# A nanobody against a putative phage metallopeptidase domain

The surface covered by this nanobody ran along an exposed strand of the target and across neighbouring loops and helices. The target was a putative phage metallopeptidase domain-containing protein from a Candidatus Woesearchaeota archaeon.

Target sequence: MVEYTEAPELKERAIKIAGKLNLAHIDFDRVHFYRYTCDTRTCAKITGFFKTLQLAYPHINPFYVITFNDKNFSRVSEQEQNQTILHELLHIPKTFSGEFSKIAHSKIYKKSREFI

Starting nanobody: QVQLVESGGGLVQAGGSLRLSCAASGRDIDDAEMGWFRQAPGKEREIVGAIDYLGLRTYYADSVRGRVTISRDYAQNTVYLQMNSLKPEDTAVYYCAAAEGRFYRLGTNPDEYDYWGQGTQVTVSS

Folding the sequences together gives this model.
Amino acid sequence: MVEYTEAPELKERAIKIAGKLNLAHIDFDRVHFYRYTCDTRTCAKITGFFKTLQLAYPHINPFYVITFNDKNFSRVSEQEQNQTILHELLHIPKTFSGEFSKIAHSKIYKKSREFI
Amino acid sequence: QVQLVESGGGLVQAGGSLRLSCAASGRDIDDAEMGWFRQAPGKEREIVGAIDYLGLRTYYADSVRGRVTISRDYAQNTVYLQMNSLKPEDTAVYYCAAAEGRFYRLGTNPDEYDYWGQGTQVTVSS
């Protein structure tokens, strides 16, 4: 059984990255960060409160959850960790709809390697 | 949901070349890990190669190393497999696959991929 625990230190890292890259639309009270350990190869994943879920729960505002496989996330370099965090944040659209936005691959990833 | 469509297969003489394409529709795959697999009659589906979401890391199976190249075109939402010096043992149905998420290593097992195309036949005559 996989257990999830809150990851406040990863939330703090994400806030710093968002600030450096001026991702001002991200409301971190509505983005939740968890860690777990599992034998899959996954490092991180983002899940949105998608529109189809909102049909069942129309009074719940959209939010996002980012999960980190602690075993695997620690295996990559700090730069790769920062790029992974940035990539997950870039899924969050300015509308904060609970859906995913298209990622501007070349511009943001190049910038993150220079400053994170 | 994403749909993956392979193209570029066909009949080719031994020693020839083919370029396979994998176009995504529905959702973008520009942040996904992409793999190429193949399956010959009576055999298990096997890895040919994989490329990470940044297009920086690649993996190639020993049986094709030096003869194939995987590349990505983010603007066209397409992944390519260039195959050179083709041999009759390369005859197979070739599949494109995508995996969502961030990973510490490229996936070489079919079970590690979430979405699959329907395949394109490559036949290499002697």

All structures and changes in binding were computed predictions, and none was confirmed by measurement. Numbering runs sequentially along each chain, without an antibody scheme, and residues are the nanobody's unless marked as the target's.

At the start, CDR3 paired with the backbone of target R41, C43 and A44, while CDR1 and CDR2 reached target H87, H91 and Y109. Each variant was built on the current lead, initially this design, and compared with it.

## R102Y and Y104W

Both edits enlarged or introduced rings in CDR3. R102 had paired with the backbone of target C43 and A44 and contacted target T84 and H87, while Y104 touched target R41, N72 and R75. The modelled interface deteriorated. No reliable pose emerged, perhaps because the rings crowded the strand pairing.

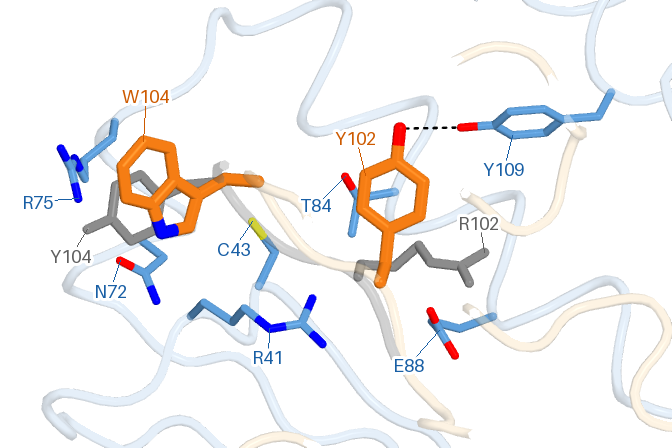
R102Y and Y104W near target R41, C43 and T84, with old side chains gray, new ones orange and target residues blue. Only one of the repeated predictions is pictured each time, with dashes for its possible hydrogen bonds; the text counts only contacts that most of the models share.

## F103Y and Y104F

These edits moved a hydroxyl one position along CDR3. F103 had rested on target R41 and T42, and Y104 had hydrogen-bonded to target R75. The variant was less likely to bind, by the model. Its placement was uncertain, and either the added or the removed hydroxyl could have been responsible.

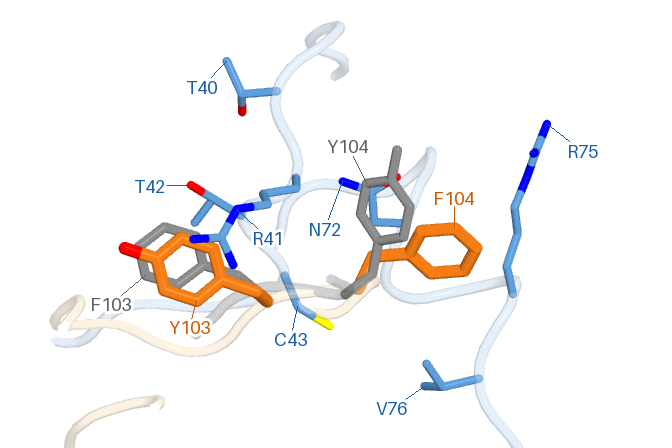
F103Y and Y104F beside target R41, T42 and R75.

## E33Q and F103L

In CDR1, E33 had formed a salt bridge with target R41, the arginine that F103 also covered. Predicted affinity stayed about level, and the lead was unchanged. Q33 made no lasting contact and L103 kept only target R41. The nanobody shifted, bringing D30 onto target I103 and L54 onto target Q83, which may have offset the losses.

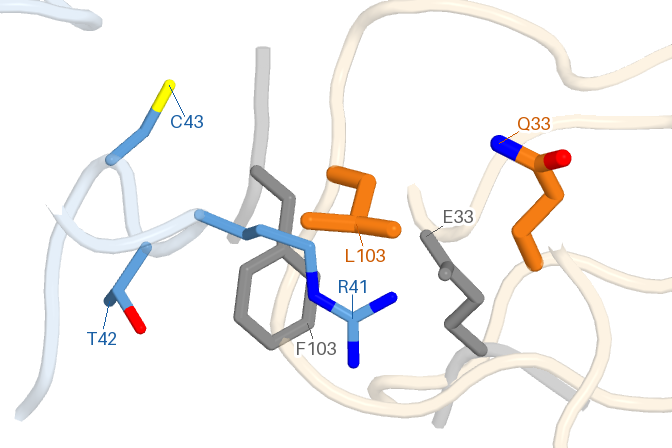
E33Q and F103L near target R41, T42 and C43.

## Y104H and L106Y

Y104 had both lain against target R41 and bonded to its backbone, whereas L106, also in CDR3, only grazed it. This pair was expected to reduce affinity sharply. Without a dependable pose, the smaller ring at 104 and the added bulk at 106 both remained suspects.

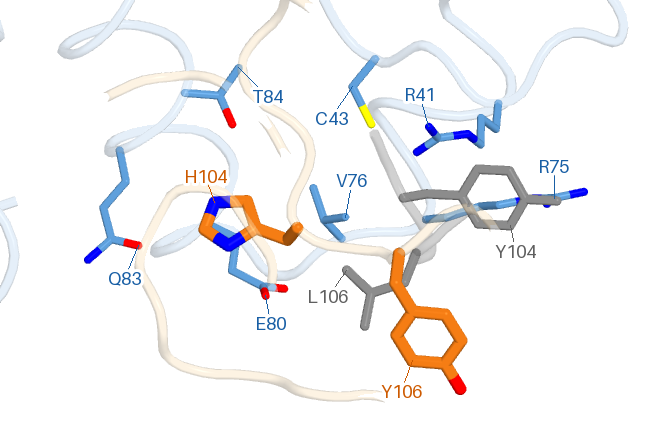
Y104H and L106Y, laid onto the earlier pose, near target R41, R75 and E80.

## D30L and G107F

D30 in CDR1 had brushed target K102, I103 and H105, and G107 in CDR3 had brushed target R41. The modelled interface deteriorated badly. No convincing placement remained; possibly the loop needed glycine's flexibility, though the leucine was never tested separately.

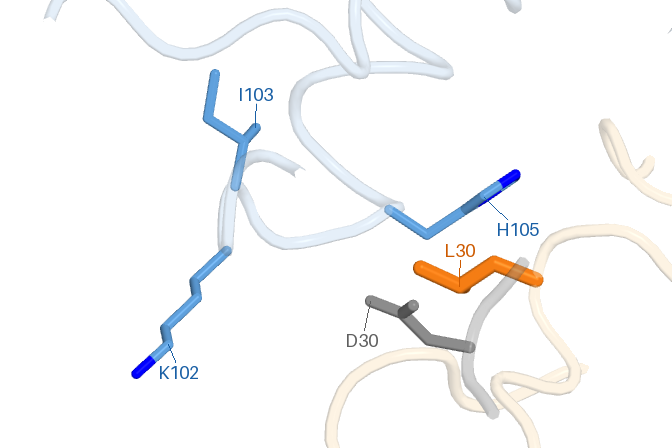
D30L near target K102, I103 and H105.

## F103L

This time the ring lying on target R41 and T42 was replaced alone. The variant was expected to be a weaker binder, and it found no settled pose. A flat ring probably covered the arginine better than leucine could, although the contacts did not explain why adding E33Q had made the edit tolerable.

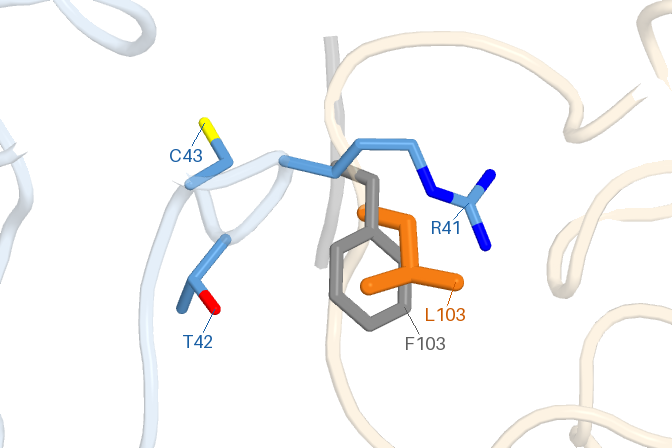
F103L beside target R41, T42 and C43.

## R105L

R105 in CDR3 had lain against target R41 and made a backbone hydrogen bond to it, despite their shared positive charge. Leucine left the design far less likely to bind, by the model. The pose became unreliable, suggesting that arginine's packing or its support of the loop outweighed any repulsion.

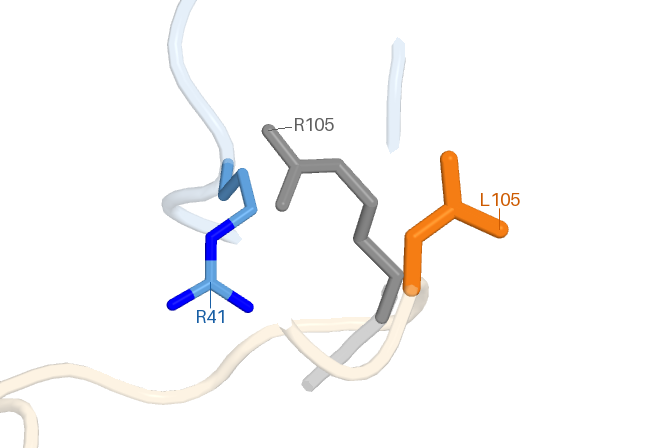
R105L beside target R41.

## R102S

Alongside its backbone pairing, R102 had leaned on target T84 and H87 and hydrogen-bonded to the histidine. The modelled interface improved, and this variant became the current lead. S102 kept the pairing and hydrogen-bonded to target H87 and E88, although D31 lost its bond to that histidine. A short polar side chain seemed to fit better between strand and helix.

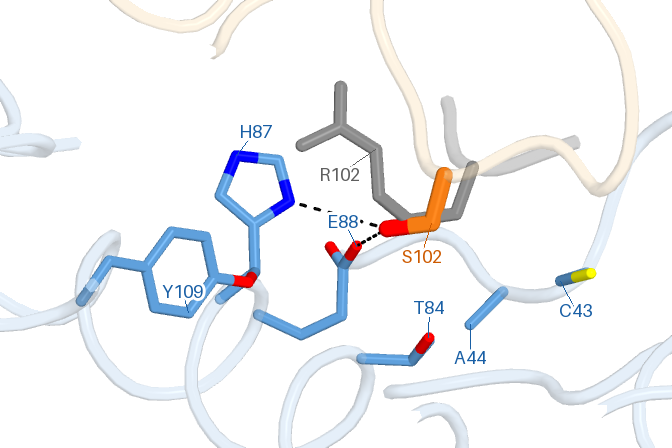
R102S among target C43, A44, H87 and E88.

## D28S and L54P

D28 in CDR1 had touched target K102, and L54 in CDR2 had rested on target H105 and Y109. Together the edits were expected to enhance affinity, and both were carried forward. S28 only skimmed the target and P54 made no stable contact, but D31 gained hydrogen bonds to target H87 and Y109 while losing one to target H91. The benefit may have come from resettling the loops.

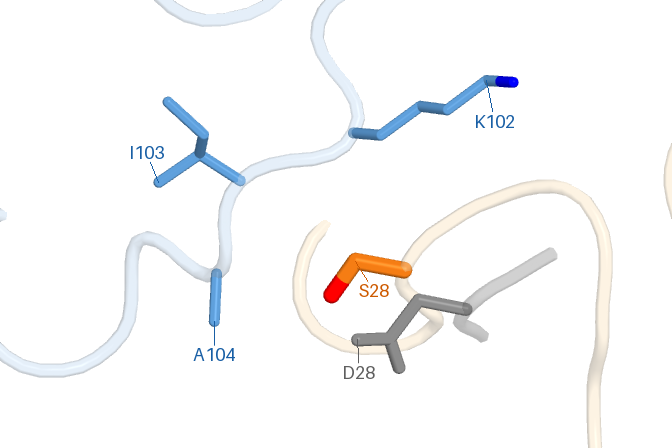
D28S near target K102, I103 and A104.

## D52N

This edit removed a charge from CDR2, where D52 had no persistent contact with the target. The result was expected to be a much weaker binder. N52 made no lasting contact either, and D31 merely traded packing on target H91 for Y109. The contacts did not explain the loss; aspartate may have supported the nanobody's own loops.

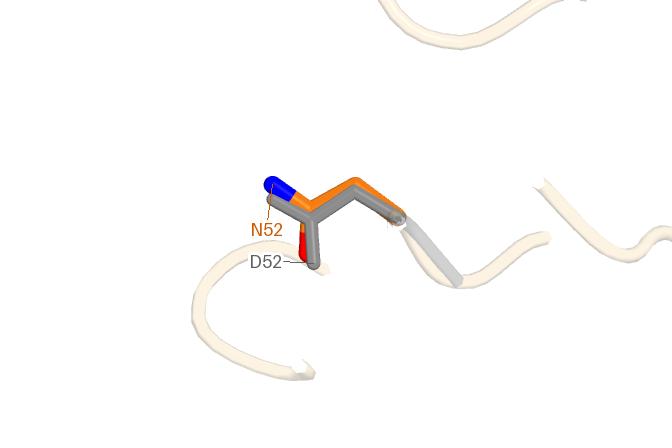
D52N, with no target residue close enough to be drawn.

## S28Y and D30A

S28 had skimmed target K102, I103 and A104, while D30 lay on target A104 and hydrogen-bonded to the backbone of target H105 and S106. The variant was more likely to bind, by the model, and became the current lead. Y28 and A30 only grazed target F100 and A104, respectively. However, R27 now met target F50, and P54 reached target Y109 and K110, so the gain was plausibly indirect.

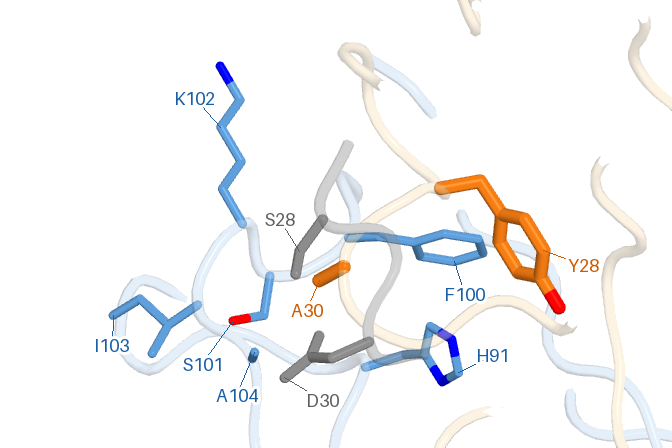
S28Y and D30A near target F100, K102 and A104, with the old binder laid onto the new pose.

## Y28D and S102R

Both positions reverted to their starting residues. Y28 had lightly touched target F100, and S102 had bonded to target H87 and E88. Predicted affinity fell steeply. D28 gained contacts with target K102 and A104, but R102 bonded to target Y109 in place of H87 and E88, a likely cost.

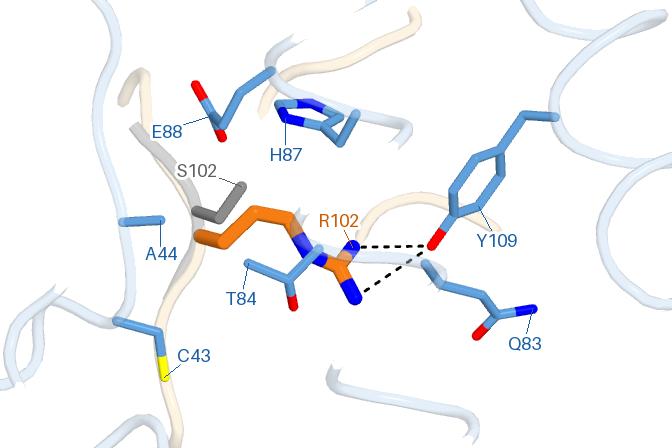
S102R near target H87, E88 and Y109.

## Y28S and D52N

Y28 had only a glancing contact with target F100, and D52 had no regular partner on the target. The modelled interface deteriorated greatly. S28 settled on target K102, while N52 stayed unengaged. D52N had been costly alone, so this said little about position 28.

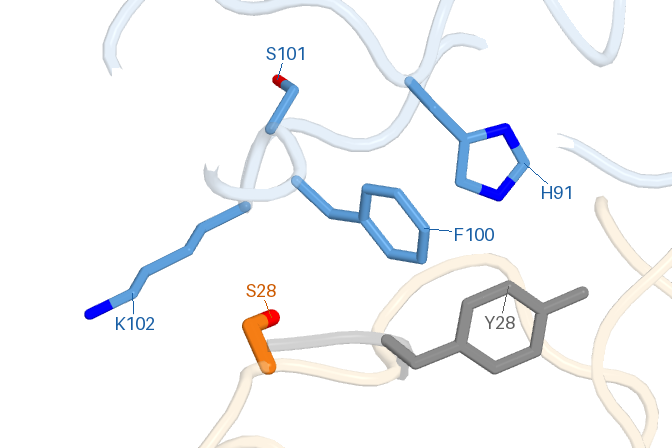
Y28S near target F100 and K102.

## A30D and S102R

A30 had grazed target A104, while S102 engaged target H87 and E88. Restoring the starting residues was expected to reduce affinity greatly. D30 only brushed target I103, and R102 again lacked serine's bonds to the helix, which new contacts from D31 and Y53 apparently could not replace.

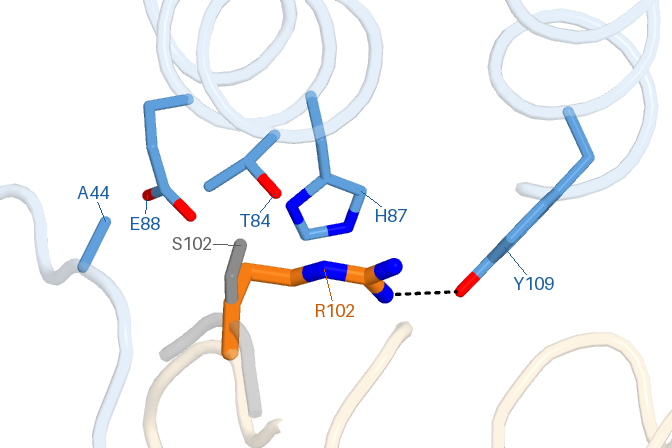
S102R beside target T84, H87 and E88.

## Y28S and S102R

These edits replaced the tyrosine near target F100 and the serine bonded to target H87 and E88. By the model, binding became much less likely. S28 touched target K102, and R102 kept the strand pairing but missed target E88, suggesting that pairing alone was not enough.

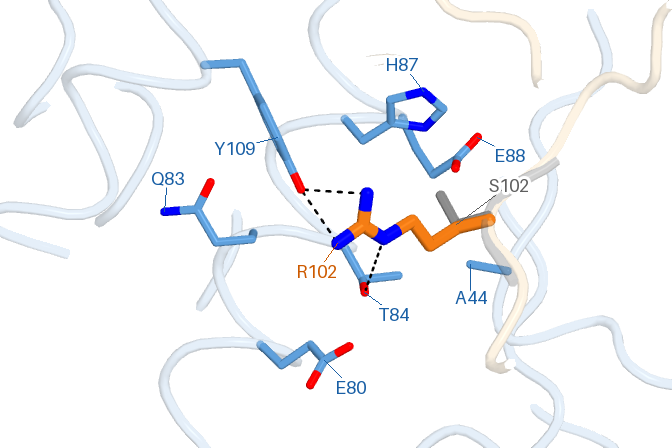
S102R among target A44, E88 and Y109.

## P54N and E112G

P54 had contacted target Y109 and K110, and E112 in CDR3 had formed a salt bridge with target R41. The variant was expected to be a far weaker binder. No trustworthy pose remained. Losing the charge pair or loosening either loop could have accounted for it.

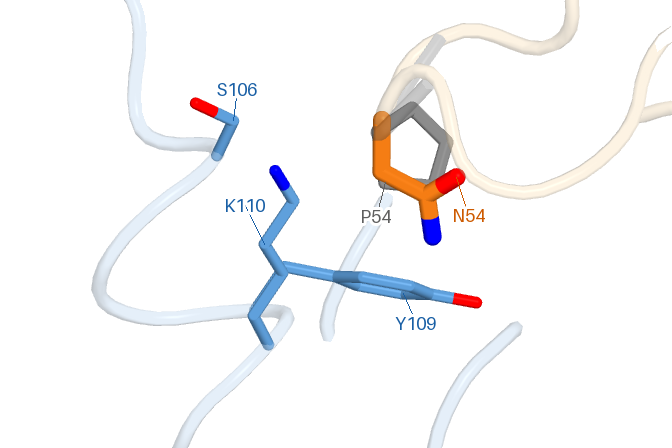
P54N, laid onto the earlier pose, near target S106, Y109 and K110.

## D52N and S102R

D52 had made no sustained target contact, whereas S102 bonded to both the strand and target H87 and E88. The modelled interface deteriorated severely. The nanobody shifted, and N52 and R57 reached target E80, but R102 lost the pairing with target A44, and R27 and P54 lost their contacts. Each edit had accompanied earlier losses, so both probably contributed.

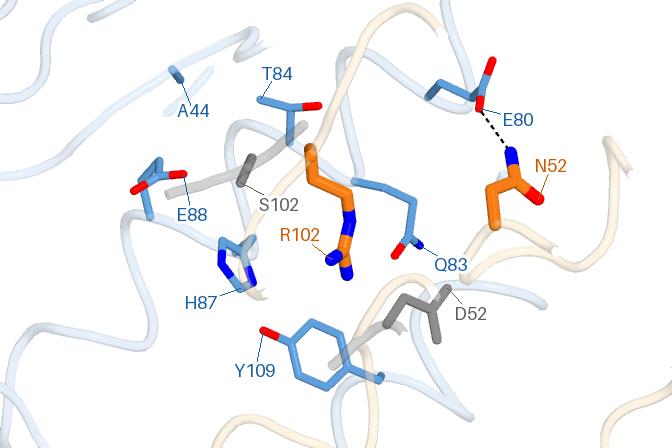
D52N and S102R near target E80, H87 and E88.

## What the target asked of a binder

The best design came from the S28Y and D30A variant and differed from the start by D28Y, D30A, L54P and R102S. It was expected to be a much stronger binder, with moderate confidence in its modelled interface.

Final nanobody: QVQLVESGGGLVQAGGSLRLSCAASGRYIADAEMGWFRQAPGKEREIVGAIDYPGLRTYYADSVRGRVTISRDYAQNTVYLQMNSLKPEDTAVYYCAAAEGSFYRLGTNPDEYDYWGQGTQVTVSS

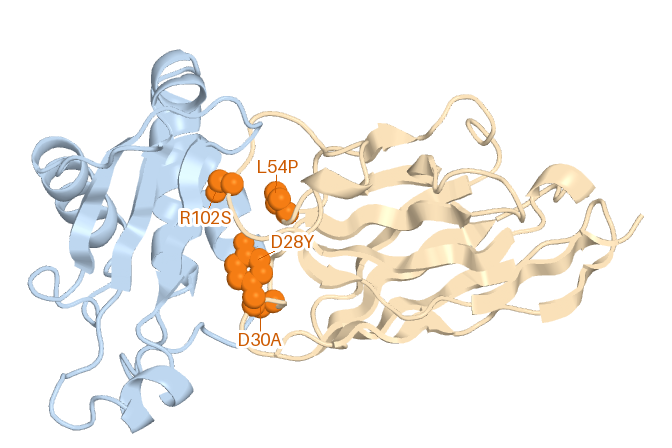
The final complex, with the target pale blue, the binder pale orange and side chains that differ from the start as orange spheres.

The predictions favored a CDR3 that paired with the target strand and surrounded target R41 with F103, Y104, R105 and the acidic E112, joined by E33 from CDR1. The clearest gain came from a small hydroxyl side chain at 102, able to reach target H87 and E88.

Further out, R27 met target F50, D31 bonded to the backbone of target H105, and Y53, P54 and L56 covered the helix bearing target Y109, K110 and R113. Y28, A30 and P54 were favored only as parts of paired edits.

The predictions argued against bulk at 102, against leucine alone at 103 or 105, and against replacing aspartate 52 with asparagine, even though that position made no steady contact with the target.